Researcher: A phenylalanine sits on a helix just past a cysteine and a proline in our target, a glutaredoxin from Georgenia. The target sequence is: MSTSPARVTVVTAPGCPFYAGVVNTLDKLAERHDLTVIEVLAQTPEGMVLVDEFRPAMMPLVLVDGVYFSEGVLPAERLEQRLAETRSA

The starting minibinder, 80 residues long, is: SSEAIDAAVEYFKENKGEDSGITAEEFEKKLIEILEADSEEEAHEKLDELMNKYGLEEAVAIFFKRNPELYKSYSRRALQ

This is the structural model for those sequences.
């Protein structure tokens, strides 16, 4: 079954108005879920590929296991539900 | 952009926005003031009030979805 940590990728830019809220939410969820947070700056080569692929209107762009999840505000309850669904046996 | 205001106010009403300490009517007025601001700096100050003082990040994000140039302007101020 899926026992590896969920890979949560956060694509962000300096000064993003929603960044602190996203990080805070992920910190809280990491207390209850096995997840790895990967932060990527949008202006790096890796970040530019993700921005070109997903074309978010707002930052941060959040991916879960490489799949688009949210942009701007990170909906904590929806992410927790997603983690429970993909990590249950 | 009355659609952006309407969407944000609807979200505010549906998600207990008045727990922030302002009414839906006050929230709507503040969004109108942001769109009618005389400068980017004035608009950004008013956005900071909604985001930081009232903690209305989710409703403001709805507003930004329908007002992408304002979002870009607000994000740029932190980079400059």
């Amino acid at each position: 079954m899926s026992t590896s940590p969920a890979r949560v990728t956060v694509v962000t830019a300096p000064g993003c108005p929603f960044y602190a809220g996203v990080v805070n939410t992920l910190d809280k969820l990491a207390e209850r879920h096995d997840l790895t947070v990967i932060e990527v700056l949008a202006q790096t080569p890796e970040g530019m590929v993700l921005v070109d692929e997903f074309r978010p209107a707002m930052m941060p762009l959040v991916l879960v296991d490489g799949v688009y999840f949210s942009e701007g505000v990170l909906p904590a309850e929806r992410l927790e539900q997603r983690l429970a669904e993909t990590r249950s046996a | 952009s009355s659609e952006a205001i309407d969407a944000a106010v609807e979200y505010f009403k549906e998600n207990k926005g008045e727990d922030s300490g302002i009414t839906a009517e006050e929230f709507e007025k503040k969004l109108i003031e942001i769109l009618e601001a005389d400068s980017e700096e004035e608009a950004h100050e008013k956005l900071d009030e909604l985001m930081n003082k009232y903690g209305l990040e989710e409703a403001v994000a709805i507003f930004f979805k329908r007002n992408p140039e304002l979002y870009k302007s607000y994000s740029r101020r932190a980079l400059q």

How do they meet?

Modeller: Every structure and outcome here is computed by a prediction model, not measured in a lab. Binder helices 3, 4 and 5 cover that phenylalanine, target F18, and the nearby loops holding P14, G15, P17, M58 and V73.

Researcher: What does A61->M do in binder helix 4?

Modeller: It is predicted to strengthen binding. Alanine touches target F18 and M58; methionine keeps both and also reaches G72 and V73. Its long, flexible, nonpolar side chain probably fills space that alanine leaves empty. This mutant becomes the running best.

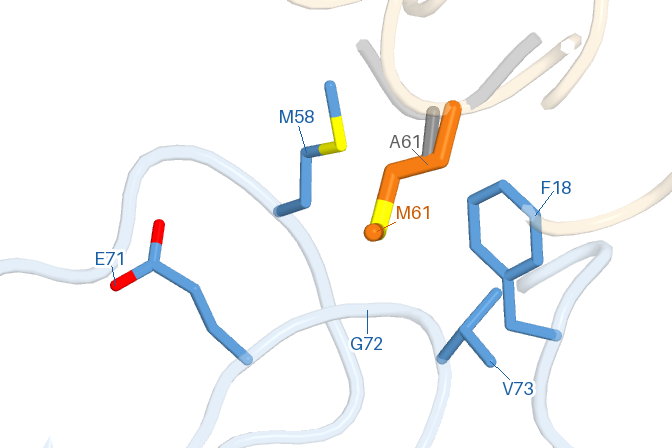
A61->M beside target F18, M58, G72 and V73, with the old side chain gray, the new one orange and target residues blue. Dashes in these pictures mark polar contacts in a single prediction; the discussion ignores those that don't recur across predictions.

Researcher: And F64->L in helix 4 with S75->E in helix 5?

Modeller: The predicted effect is strongly negative, so both are dropped. Binder F64 rests against target F18 and M58, while S75 grazes P14, G15 and P17. The mutant cannot be placed reliably, and this pair alone cannot say which mutation is responsible.

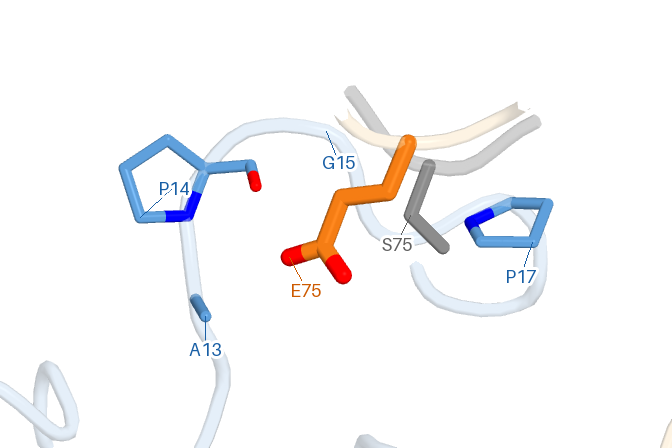
S75->E overlaid on the earlier pose, near target P14, G15 and P17.

Researcher: What about F64->L alone?

Modeller: It binds far worse in the prediction, again with no dependable pose. Leucine is still hydrophobic, but the patch of target F18 and M58 seems to need a broad, flat ring. F64 stays.

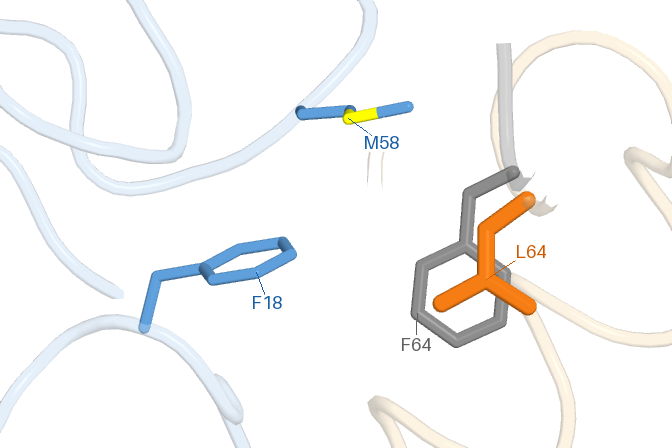
F64->L overlaid on the earlier pose, beside target F18 and M58.

Researcher: How does Y11->A in helix 1 fare?

Modeller: It is expected to help, and joins the running best. Neither residue has a lasting contact with the target, and binder Y71 even loses its contact with target F18. The contacts don't explain the gain.

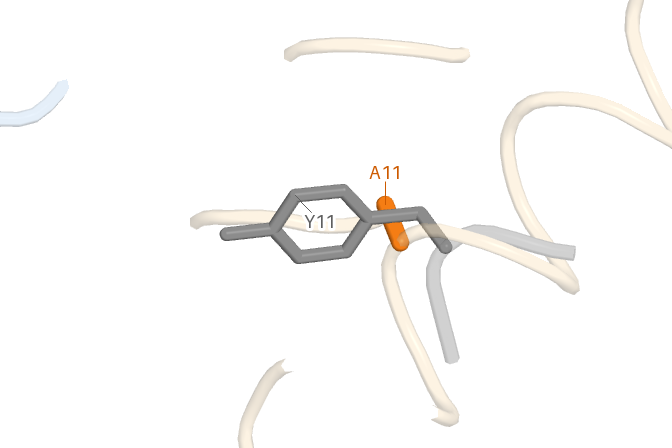
Y11->A, with no target residue close enough to draw.

Researcher: Next, M61->H with S75->H?

Modeller: Together they are predicted to weaken binding sharply, and are not kept. H61 retains methionine's partners and adds a hydrogen bond to the backbone of target E71, while H75 settles against C16 and P17. But binder E58 loses target V73, and F64 loses M58. The rigid, polar rings may disturb neighbouring packing, though neither is tested alone.

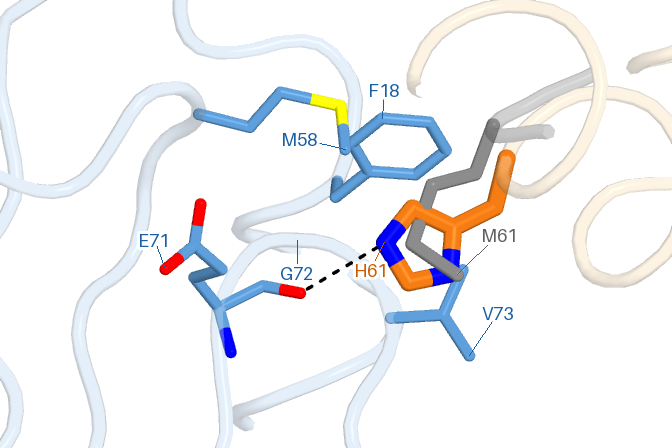
M61->H among target F18, M58, E71, G72 and V73.

Researcher: What about H44->F in helix 3 with L79->A in helix 5?

Modeller: This mutant is predicted to bind better, and both mutations carry forward. Position 44 makes no lasting target contact either way, and alanine at 79 touches target P14 as leucine does. A small side chain suffices for that contact, but the source of the gain is unclear.

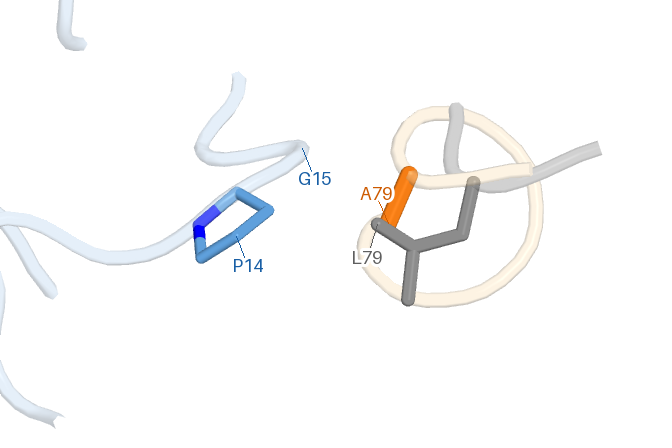
L79->A beside target P14 and G15.

Researcher: Suppose we combine E57->R, M61->K, Y71->F and Y74->R, across helices 4 and 5?

Modeller: That is expected to hurt badly, so the running best stands. In it, binder E57 touches target F18, M61 lies in its nonpolar patch, both tyrosines meet P17, and Y71 hydrogen bonds to the M59 backbone. The mutant has no reliable pose. Positive charges on a largely nonpolar surface could be the cause, as could the missing tyrosine hydroxyl.

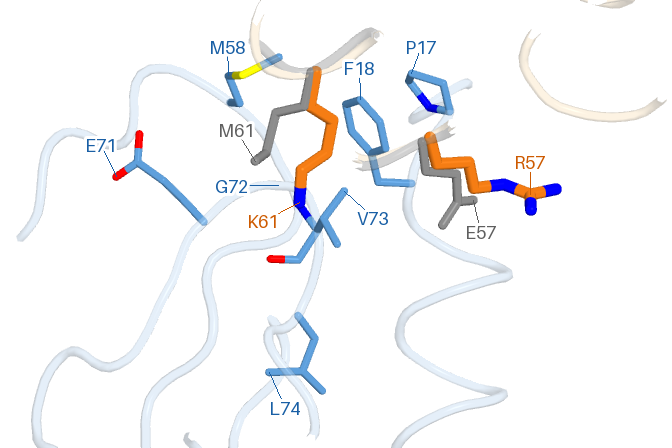
M61->K and E57->R overlaid on the earlier pose, near target P17, F18, M58 and V73.

Researcher: And E58->W in helix 4?

Modeller: The predicted effect is negative and large, so E58 stays. Glutamate leans on target V73, whereas the tryptophan mutant cannot be placed with confidence. A nonpolar partner apparently does not guarantee room for a bulky double ring.

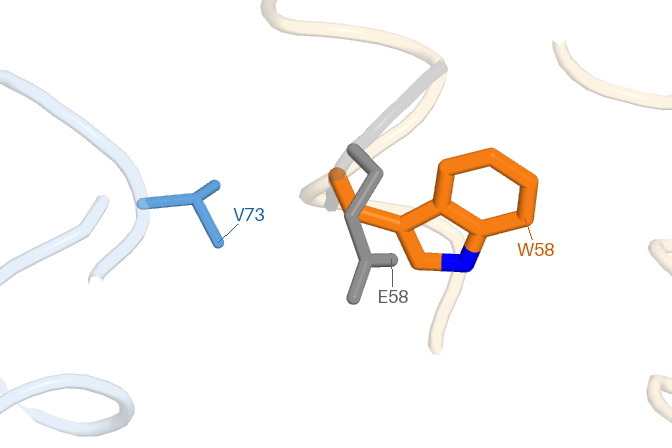
E58->W overlaid on the earlier pose, beside target V73.

Researcher: What does M51->Y do in helix 3?

Modeller: It is predicted to weaken binding greatly, and is discarded. Methionine fits against target P17 and F18; with tyrosine the pose becomes uncertain. A flexible chain can probably mould itself to those rings where a stiff aromatic cannot.

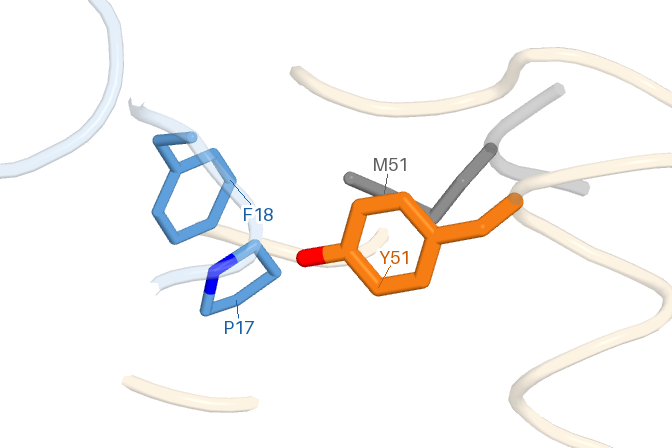
M51->Y beside target P17 and F18.

Researcher: How about K65->P in helix 4, plus Y74->H, S75->R and A79->L in helix 5?

Modeller: The mutant is predicted to bind far worse, and none of it is kept. Beforehand, binder K65 touches target M58, Y74 meets P17, S75 skims the same loop and A79 touches P14. Afterwards there is no trustworthy pose. Proline tends to break helices and arginine may crowd the loop, but the four effects cannot be separated.

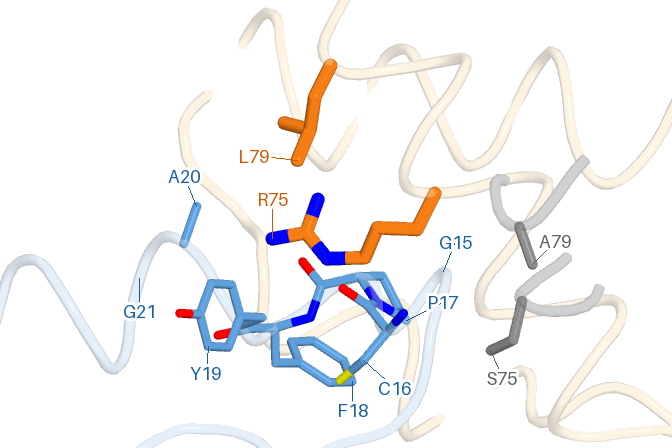
S75->R and A79->L overlaid on the earlier pose, near target G15, C16, P17 and F18.

Researcher: And F64->V?

Modeller: It is expected to hurt severely, so phenylalanine remains. The packing on target F18 and M58 gives way to an uncertain pose. Like leucine, valine is smaller and lacks a ring, which supports a need for aromatic bulk here.

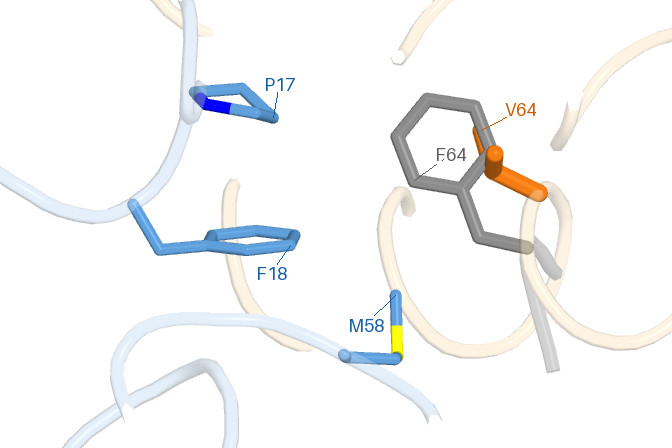
F64->V overlaid on the earlier pose, near target P17, F18 and M58.

Researcher: What of E42->A and K46->I in helix 3, F63->L in helix 4 and A78->Q in helix 5?

Modeller: The predicted effect is positive, and all four enter the running best. Positions 42, 46 and 63 have no lasting target contact before or after, and glutamine at 78 lies against target G15 as alanine does. The mutations might steady the binder's own fold, but the contacts offer no explanation or way to assign credit.

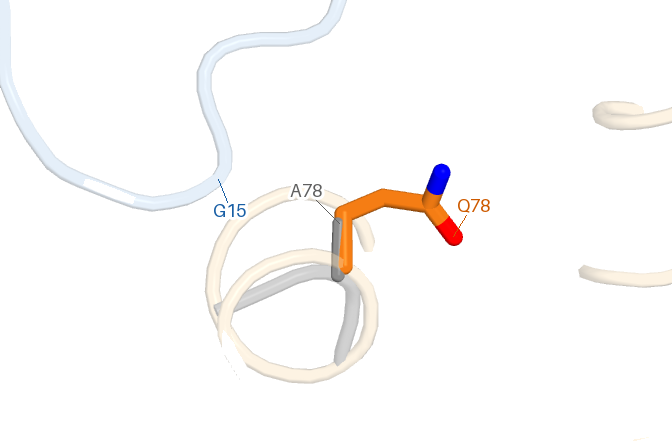
A78->Q beside target G15.

Researcher: What happens with Y74->W?

Modeller: It is predicted to weaken binding substantially, so Y74 stays. Tryptophan keeps target P17 and adds F18, but binder M51 loses both. Binder E57 trades F18 for V73, E58 reaches target P75, and K65 forms a salt bridge with target E71. The larger ring seems to shift the binder, costing more than the new contacts repay.

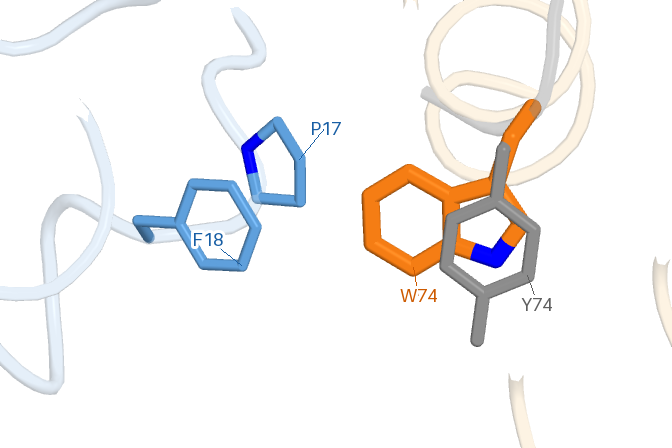
Y74->W beside target P17 and F18, with the old binder overlaid on the new pose.

Researcher: And M61->V?

Modeller: That mutant is predicted to bind worse, and is set aside. Valine still touches target F18, M58 and V73 but misses G72, and binder E58 loses V73. As with alanine, a short side chain appears to lack methionine's reach.

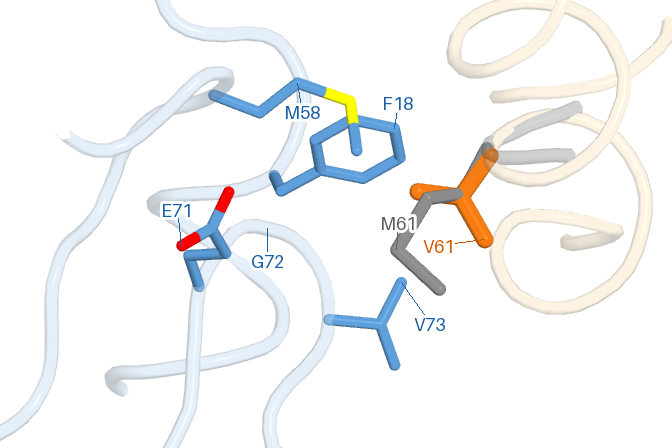
M61->V among target F18, M58, G72 and V73.

Researcher: How does K29->E in helix 2 do with E57->I?

Modeller: The pair is expected to hurt a great deal, and is dropped. Binder K29 has no lasting target contact, while E57 touches target F18. The mutant has no dependable pose. Branched isoleucine may fit poorly, or the charge reversal may unsettle the binder.

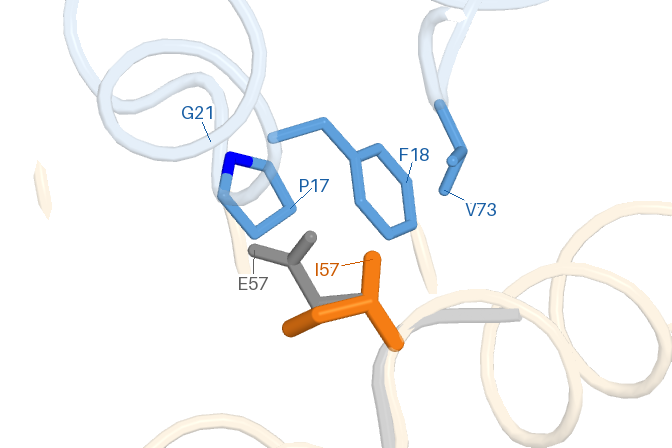
E57->I overlaid on the earlier pose, near target P17, F18, G21 and V73.

Researcher: What about S75->Y with A79->L?

Modeller: The predicted effect is heavily negative, leaving the running best unchanged. Serine and alanine lie by the target's P14 to P17 loop, and with larger residues the pose is uncertain. Space there may be tight, although every mutant at 75 also carries another mutation.

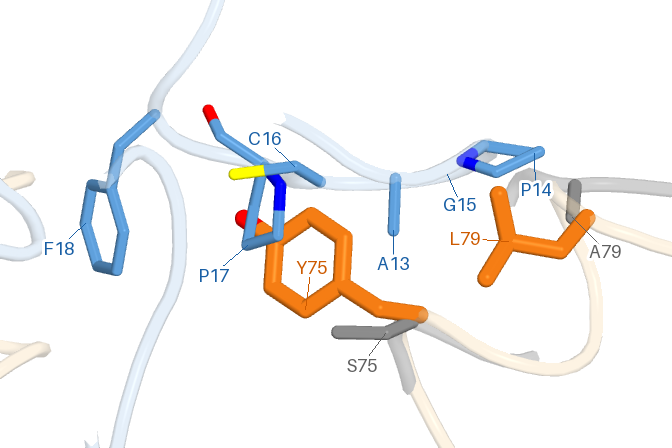
S75->Y and A79->L overlaid on the earlier pose, along target A13 to F18.

Researcher: And Y74->L?

Modeller: It is predicted to bind much worse, and is not kept. Tyrosine lies against target P17, while the leucine mutant has no reliable placement. Aromatic faces pair well with proline, and given the tryptophan result, size probably matters too.

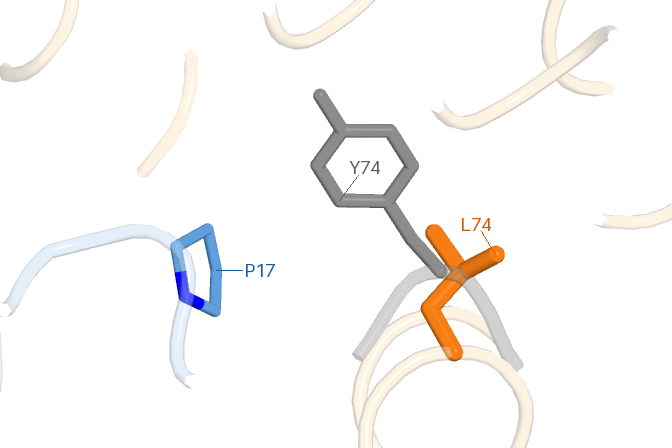
Y74->L beside target P17.

Researcher: Which design is best overall?

Modeller: The one carrying Y11->A, E42->A, H44->F, K46->I, A61->M, F63->L, A78->Q and L79->A. It is predicted to bind far better than the start, with a confidently modelled interface. Its sequence is: SSEAIDAAVEAFKENKGEDSGITAEEFEKKLIEILEADSEEAAFEILDELMNKYGLEEAVMILFKRNPELYKSYSRRQAQ

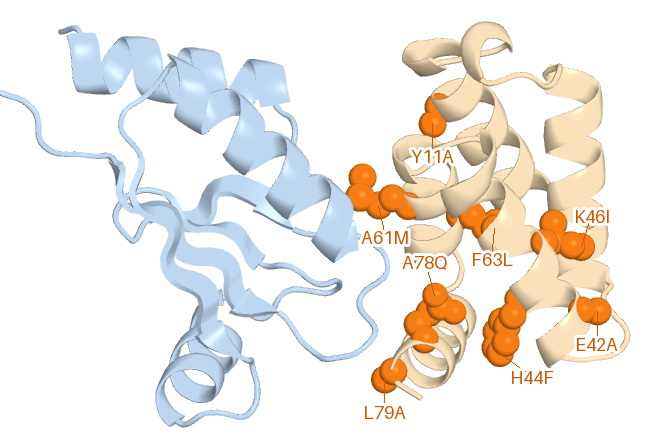
The whole final complex, with the target pale blue, the binder pale orange and side chains that differ from the start as orange spheres.

Researcher: So what does this target want from a binder?

Modeller: The predictions favor closely fitted, mostly nonpolar packing around target F18 and P17. On the binder, that means a flexible methionine at 51, phenylalanine at 64, tyrosine at 74, and a methionine at 61 long enough to reach target G72 and V73. Binder Y71 adds packing and a hydrogen bond to the target backbone, while E57, E58 and K65 also lie against nonpolar target residues. Of these four, only E58 is tested alone.

The predictions argue against smaller aliphatic residues at 61, 64 or 74, and against tyrosine at 51 or tryptophan at 58 or 74. More tentatively, they favor small residues at 75 and 79, no proline in helix 4 and no added charge against the nonpolar patch. A new hydrogen bond or salt bridge does not ensure better predicted binding when existing packing is lost.